# Mutating an antibody Fv against a KTSC domain-containing protein

The target is a KTSC domain-containing protein from Verrucomicrobiales.

Target sequence: MNTKQIHQWRASAAINSDASELALQFTDGTQGVFKNLPPMRLAALVAVLESSQRAFVTLDGSNQPWISNAPNAPGE

Starting Fv, numbered sequentially along each chain: VH: EVQLQQSGAELVRAGSSVKMSCKASGYTFTDFAMNWVKQRPGQGLEWIGYISAYFGSTKYNEKFKGKTTLTVDKSSSTAYMQLRSLTSEDSAVYFCARVLKQDEPTGFAYWGQGTTLTVSS VL: DIQMTQTTSSLSASLGDRVTISCRASQDISNYLNWYQQKPDGTVSLLIYYASKLASGVPSRFSGSGSGTDYSLTISNLEQEDIATYFCQQSRSLPWTFGGGTKLEIK

Folding the sequences together gives this model.
């Protein structure tokens, strides 16, 4: 269980403040809602999510999470 | 403190419908899906399905498709389960439950107290 | 669907005993195995998740072990409050499924 497939996602950013969030729903019935992401990080994550019909959250060898368009962490 | 408070016991006639509730407190309701579990005497526990409080989307165990409808009311932090066309097979205790952590399956750390449904013929 | 089997439906033991409850999956669940305690009043609580991780507030006399398809819950130094029914559950793939339960009684 190092990898979860994303079923759907929603990104929101406030027009008049720095508030933001990224919500992910996974195919295994779990979800994650990540709030107050730095704007550049949110933009990068959305770019990955939009780059493919399938996206995943994967843990690397240090247990750090990645959003990827492939079912494995970078360098694996 | 995370709490899941379920509605009281129901006694209903066969053929009718029932809607029970699970009110969440102590956390941001939209951060987690709500799961529902059935327990018949002597038959153990069965997962019914979940509803994402954020997306409103549902996933049902095939055994409960057509029987069960899951909904949420974000403004009251309440999840609902409706059972239709009730039979004696639906007599059970029904639990709502939430996983321990976001984005990983870690078991159900928080359970409601259960709602007992008795279906009379 | 992944079937979960607890072959022992009830178990009698004495205070202070070490008790082991077994759980078997119909296929590899890669440690996505959780244990729950249901007290006689119907209250359900999480004891162990991911095969061996102790849930918050659970006494250290509870432990989980196993891998692949075979898992166990061990209760050391059995206490009166441990009278309950114990369920395993897999969280590897939907639908989530539970074992049939093992009722623990004190002699």
């Amino acid at each position: 269980m190092n990898t979860k497939q994303i079923h759907q996602w929603r990104a929101s950013a406030a027009i008049n403040s720095d508030a933001s969030e990224l919500a992910l729903q996974f195919t295994d019935g779990t979800q994650g809602v990540f709030k107050n992401l730095p704007p550049m990080r949110l933009a990068a994550l959305v770019a990955v999510l939009e780059s493919s019909q399938r996206a995943f959250v994967t843990l690397d060898g240090s247990n750090q999470p990645w959003i990827s368009n492939a079912p494995n962490a970078p360098g694996e | 403190e995370v709490q899941l408070q379920q509605s009281g016991a129901e006694l209903v006639r066969a053929g009718s419908s029932v809607k029970m509730s699970c009110k969440a407190s102590g956390y941001t309701f939209t951060d987690f899906a709500m799961n529902w579990v059935k327990q018949r005497p002597g038959q153990g526990l069965e997962w019914i399905g979940y509803i994402s409080a954020y997306f409103g989307s549902t996933k049902y165990n095939e055994k409960f498709k057509g029987k069960t409808t899951l909904t949420v009311d974000k403004s009251s932090s309440t999840a609902y389960m409706q059972l239709r066309s009730l039979t004696s097979e639906d007599s059970a205790v029904y639990f709502c439950a939430r996983v321990l952590k976001q984005d990983e399956p870690t078991g159900f750390a928080y359970w409601g107290q259960g709602t007992t449904l008795t279906v009379s013929s | 669907d992944i079937q979960m089997t607890q072959t022992t439906s009830s178990l009698s033991a004495s205070l202070g005993d070490r008790v082991t409850i077994s759980c078997r999956a119909s296929q590899d669940i890669s440690n996505y195995l959780n244990w729950y305690q249901q007290k006689p009043d119907g209250t359900v609580s999480l004891l162990i998740y991911y095969a061996s991780k102790l849930a918050s507030g659970v006494p250290s006399r509870f432990s989980g072990s196993g891998s692949g398809t075979d898992y166990s819950l061990t209760i050391s130094n059995l206490e009166q409050e441990d009278i309950a029914t114990y369920f395993c559950q897999q969280s590897r793939s939907l639908p989530w499924t539970f074992g049939g339960g093992t009722k623990l009684e004190i002699k």

All structures and outcomes here are computed rather than measured, and real binding may differ.

## Heavy-chain F55H and E104W

With F55H and E104W, the binder's predicted hold on the target loosens. Heavy-chain F55, in CDR-H2, originally lies across target Q8 to R10 and A23 to Q25, while heavy-chain E104 only grazes target K4 and T30. The mutant cannot be placed reliably. Histidine may be too polar for that strand surface, or tryptophan too bulky in CDR-H3.

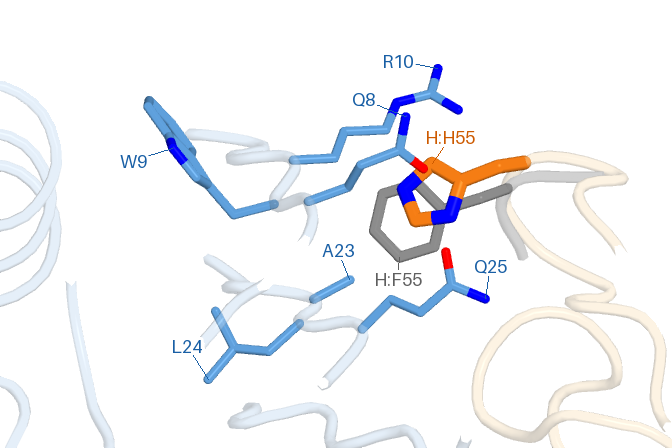
Heavy-chain F55H, old side chain gray and new orange, with target Q8 to R10 and A23 to Q25 in blue. Only one of the repeated predictions is pictured each time, with dashes for its possible hydrogen bonds; the text counts only contacts that most of the models share.

## Heavy-chain Y54T and F55I

Predicted affinity for the Y54T/F55I mutant goes down. In the parent sequence, heavy-chain Y54 rests against target R10, E21, A23 and V33 and hydrogen-bonds to E21. The mutant's placement is uncertain, but short, branched side chains probably cannot cover the surface that the adjacent rings span.

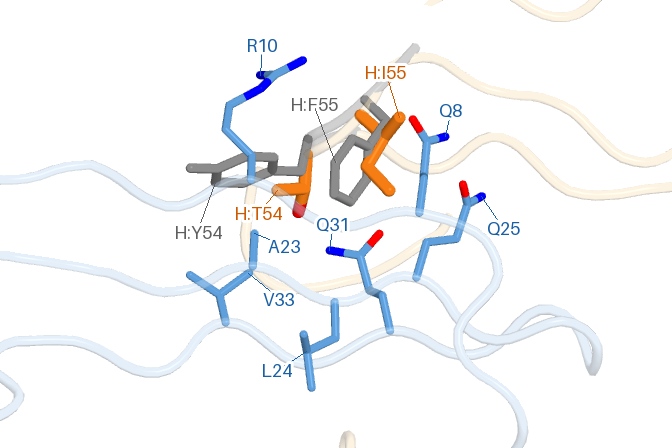
Heavy-chain Y54T and F55I, laid onto the earlier pose, with target R10, A23, Q25 and V33.

## Heavy-chain D103L

The computed verdict on D103L is strongly beneficial. This CDR-H3 aspartate sits against target F26, its backbone bonding to target K4 and Q31. Leucine gives up those bonds but nestles among target F26, F34 and P65, a hydrophobic patch that likely suits it better than a carboxylate. Hydrogen bonds also appear from the heavy-chain Y54 backbone to target R10 and from heavy-chain E104 to target N63. This mutant becomes the parent sequence.

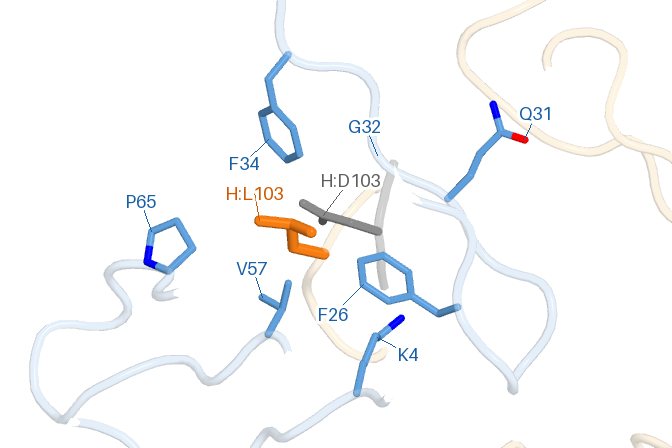
Heavy-chain D103L with target K4, F26, Q31, F34 and P65.

## Heavy-chain D31T and Y54L

Together, D31T and Y54L are predicted to hurt binding badly. Threonine cannot keep the salt bridge from heavy-chain D31 to target K35, and leucine lacks both tyrosine's ring and its hydroxyl for bonding to target E21. No dependable pose emerges, and either loss could be responsible.

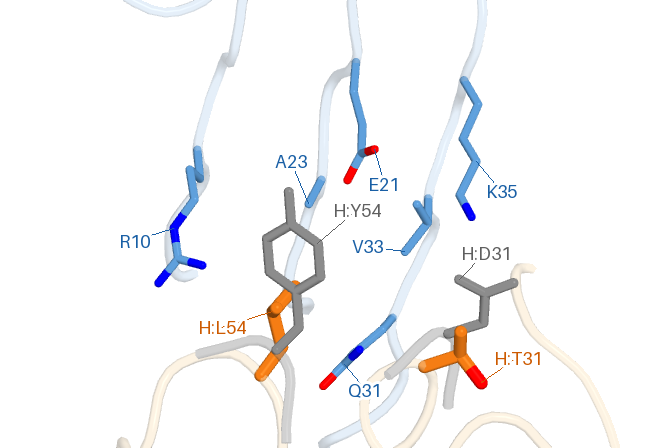
Heavy-chain D31T and Y54L with target R10, E21, Q31 and K35.

## Heavy-chain A33V

With A33V, the modelled hold is essentially unchanged. This CDR-H1 alanine only brushes target G29 and Q31. Valine settles against Q31, as does heavy-chain F55, but the extra packing apparently adds little, and the parent sequence keeps alanine.

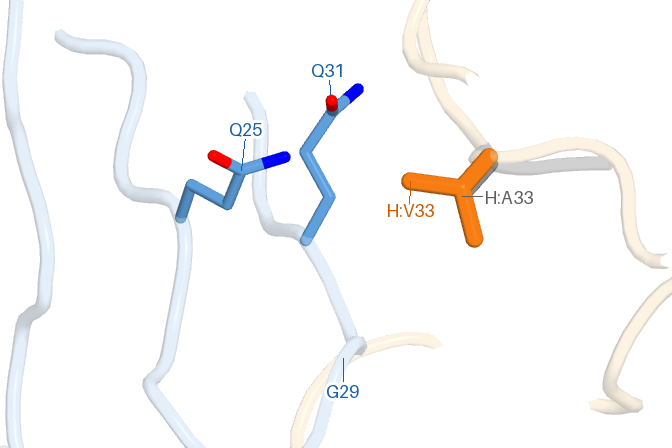
Heavy-chain A33V with target Q25, G29 and Q31.

## Heavy-chain S57T and light-chain W96K

Predicted affinity for the S57T/W96K mutant goes up. In CDR-H2, threonine keeps serine's hydrogen bond to target Q25 but loses that to Q8. In CDR-L3, tryptophan skims target D28, and lysine skims both D28 and T30. Heavy-chain V99 now meets target T30, and the heavy-chain Q102 backbone bonds to target K4. A positive charge near D28 may help, although no salt bridge appears and neither mutation is tested alone. Both enter the parent sequence.

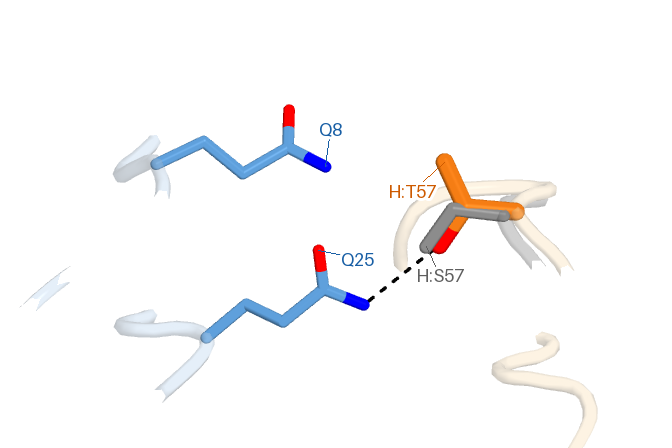
Heavy-chain S57T with target Q8 and Q25.

## Heavy-chain T30S and A33Q

For T30S with A33Q, the computed verdict is detrimental. Serine preserves the backbone bond to target Q31, while glutamine adds packing on Q31 and a bond to the target G29 backbone. However, heavy-chain V99, Q102 and E104 lose contacts with target T30, K4 and N63, respectively, even as heavy-chain L103 gains backbone bonds. The long glutamine may be displacing CDR-H3.

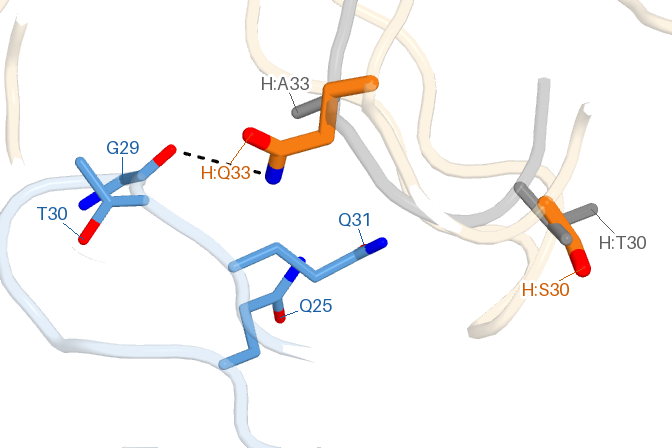
Heavy-chain T30S and A33Q with target Q25, G29, T30 and Q31.

## Light-chain Y32N

The Y32N mutation is predicted to be roughly neutral for binding. In the parent sequence, this CDR-L1 tyrosine only grazes target M1, N2 and T3. Asparagine makes no lasting contact, suggesting that the ring is dispensable here. The mutation is not kept.

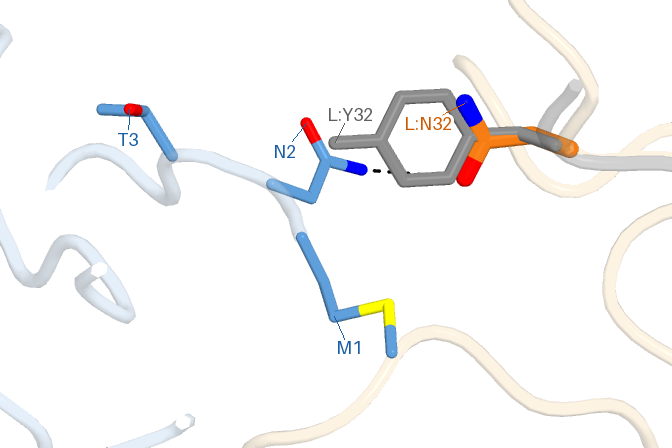
Light-chain Y32N with target M1, N2 and T3.

## Heavy-chain Q102R and light-chain Y32N

With Q102R and Y32N, the expected hold loosens. Y32N alone is about neutral, which points to the arginine. It retains glutamine's contacts with target K4, G32 and V33 and also reaches F34, so lost contacts do not explain the decline. A positive charge near target K4 is a possible cost.

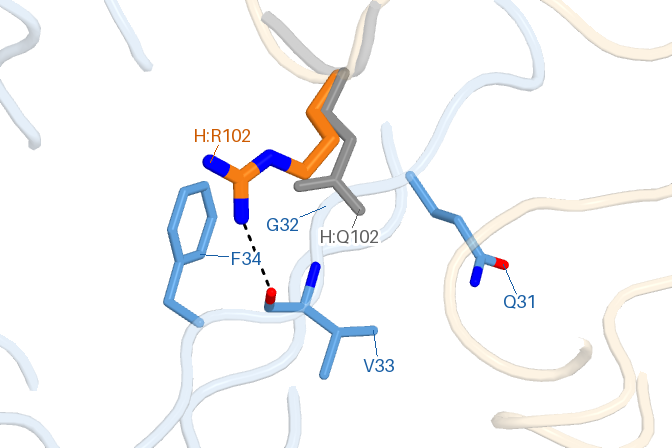
Heavy-chain Q102R with target G32, V33 and F34.

## Heavy-chain A33T and G56L

Predicted affinity for the A33T/G56L mutant rises. Threonine turns alanine's glancing contacts into packing against target Q31 and a hydrogen bond to the target G29 backbone. Plausibly it supplies the bond that valine cannot, without glutamine's length. Heavy-chain position 56 makes no steady target contact before or after, but leucine could contribute indirectly. Both mutations join the parent sequence.

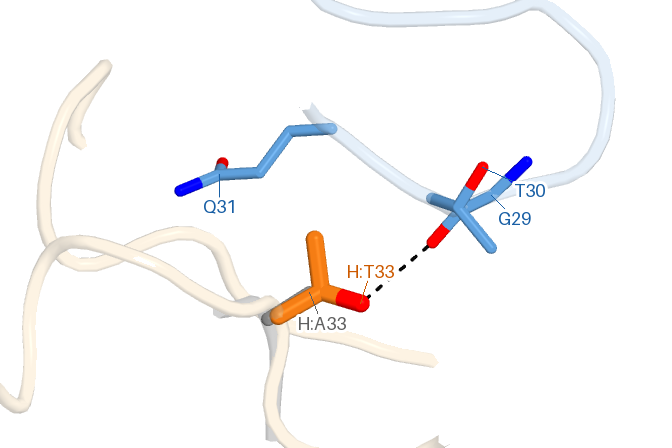
Heavy-chain A33T with target G29, T30 and Q31.

## Heavy-chain F32H and Y50E

The prediction judges F32H with Y50E detrimental. Like the rings they replace, histidine brushes target Q31 and glutamate lies against target G29. Elsewhere, despite some new bonds, heavy-chain T33, V99 and Q102 lose contacts with target G29, T30 and K4, respectively. Glutamate may make a poorer cover for glycine than a flat ring does.

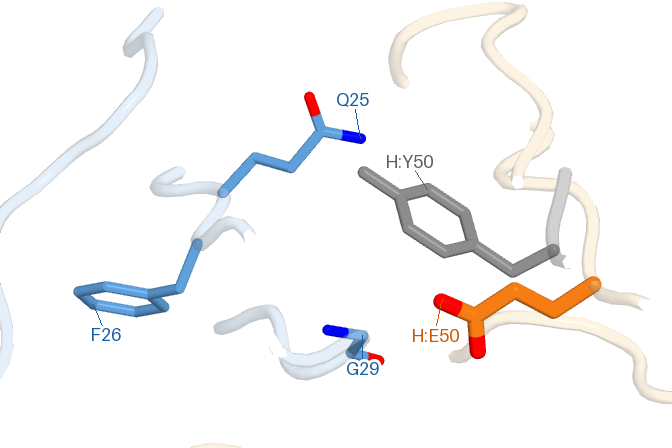
Heavy-chain Y50E with target Q25, F26 and G29.

## Heavy-chain S52Y and light-chain Y50S

The S52Y/Y50S pair is expected to hurt binding severely. Heavy-chain S52 hydrogen-bonds to target Q31, whereas tyrosine presses against target Q25 and Q31. Heavy-chain T30, D31 and T33 all lose bonds to target Q31 or G29, suggesting that the ring crowds this polar network. The light-chain mutation removes only a faint contact with target N2.

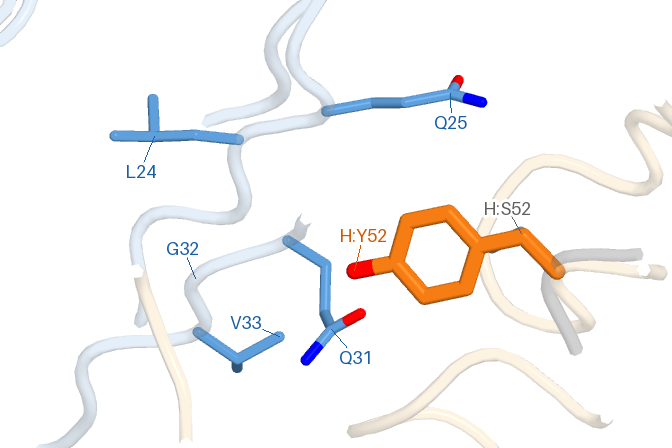
Heavy-chain S52Y with target Q25, Q31 and neighboring residues.

## Heavy-chain Y50T and Y54H

With Y50T and Y54H, the predicted hold loosens sharply. Threonine scarcely reaches target G29, which tyrosine covers. Histidine stays against target R10 and A23 but loses V33 and the bond to E21. Contacts from heavy-chain T33, V99 and Q102 also disappear. Both replacements seem too short for their sites.

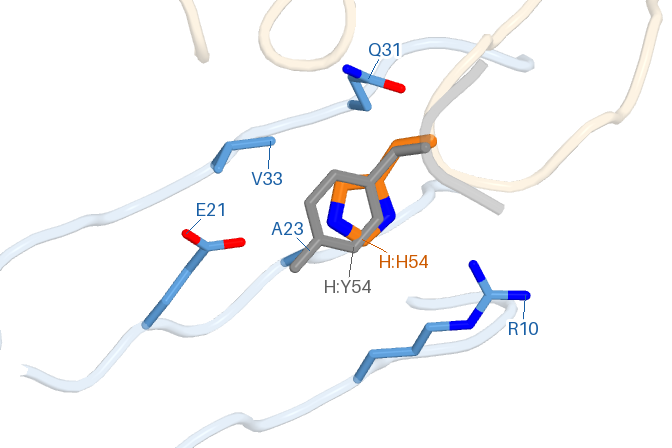
Heavy-chain Y54H with target R10, E21, A23 and V33.

## Heavy-chain Q102H and light-chain S91K

Predicted affinity for the Q102H/S91K mutant falls. Histidine keeps glutamine's contacts and adds a bond to the target Q31 backbone. Light-chain S91 only skims target D28, but lysine brings its charge close to target K4, where repulsion may outweigh that gain. Heavy-chain Y54 also loses its packing against target E21.

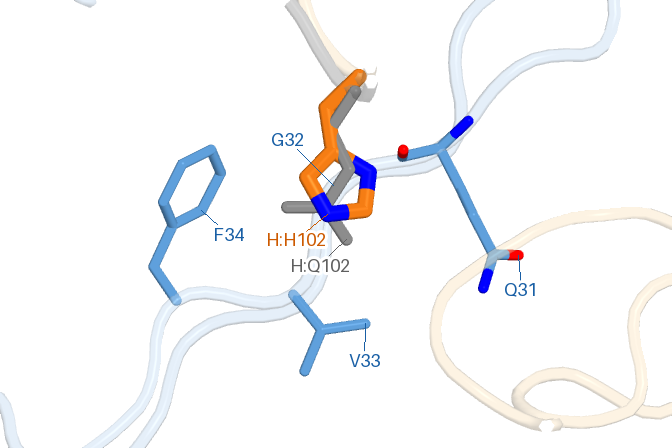
Heavy-chain Q102H with target Q31, G32, V33 and F34.

## Light-chain A55Q

The computed verdict on A55Q is detrimental. Neither residue at this CDR-L2 position steadily touches the target, so direct contacts offer no explanation. The effect may pass through CDR-H3: heavy-chain V99 leaves target T30, and the backbone bond to target K4 shifts from heavy-chain Q102 to L103.

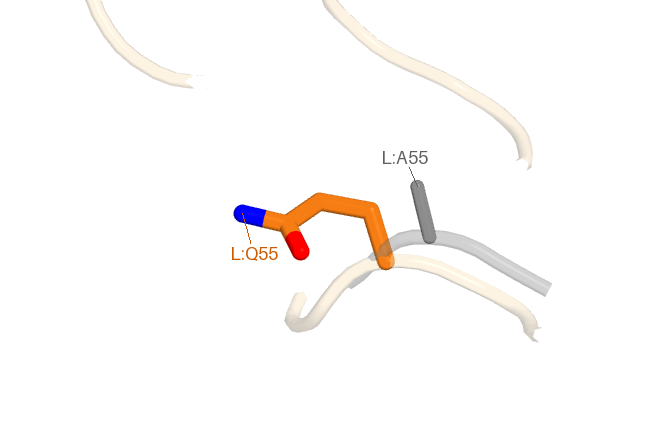
Light-chain A55Q, with no target residue close enough to draw.

## The resulting design

The best design carries heavy-chain A33T, G56L, S57T and D103L with light-chain W96K. It is predicted to bind far better than the start, through a confidently modelled interface.

Final sequence: VH: EVQLQQSGAELVRAGSSVKMSCKASGYTFTDFTMNWVKQRPGQGLEWIGYISAYFLTTKYNEKFKGKTTLTVDKSSSTAYMQLRSLTSEDSAVYFCARVLKQLEPTGFAYWGQGTTLTVSS VL: DIQMTQTTSSLSASLGDRVTISCRASQDISNYLNWYQQKPDGTVSLLIYYASKLASGVPSRFSGSGSGTDYSLTISNLEQEDIATYFCQQSRSLPKTFGGGTKLEIK

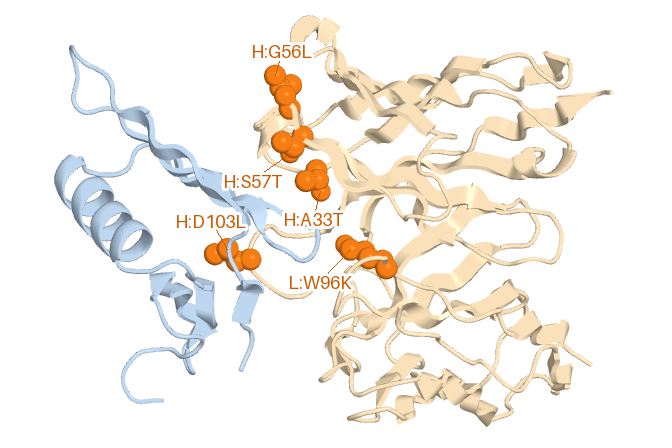
The final complex, target pale blue and binder pale orange, with mutated side chains as orange spheres.

## What this target wants

The predictions favor an interface led by the heavy chain. The clearest gain is a hydrophobic leucine at heavy-chain 103, against target F26, F34 and P65. They also favor keeping the aromatic heavy-chain Y50, Y54 and F55, with Y54 bonding to target E21, and the acidic heavy-chain D31 opposite target K35. Small hydroxyl side chains at heavy-chain 33, 52 and 57 suit target G29, Q31 and Q25, respectively.

They disfavor shrinking those rings, crowding target Q31, and placing positive charge near target K4. Most of these preferences come from paired mutations and remain inferences. Extra contacts alone do not ensure better predicted binding, especially when existing CDR-H1 or CDR-H3 contacts are lost in exchange.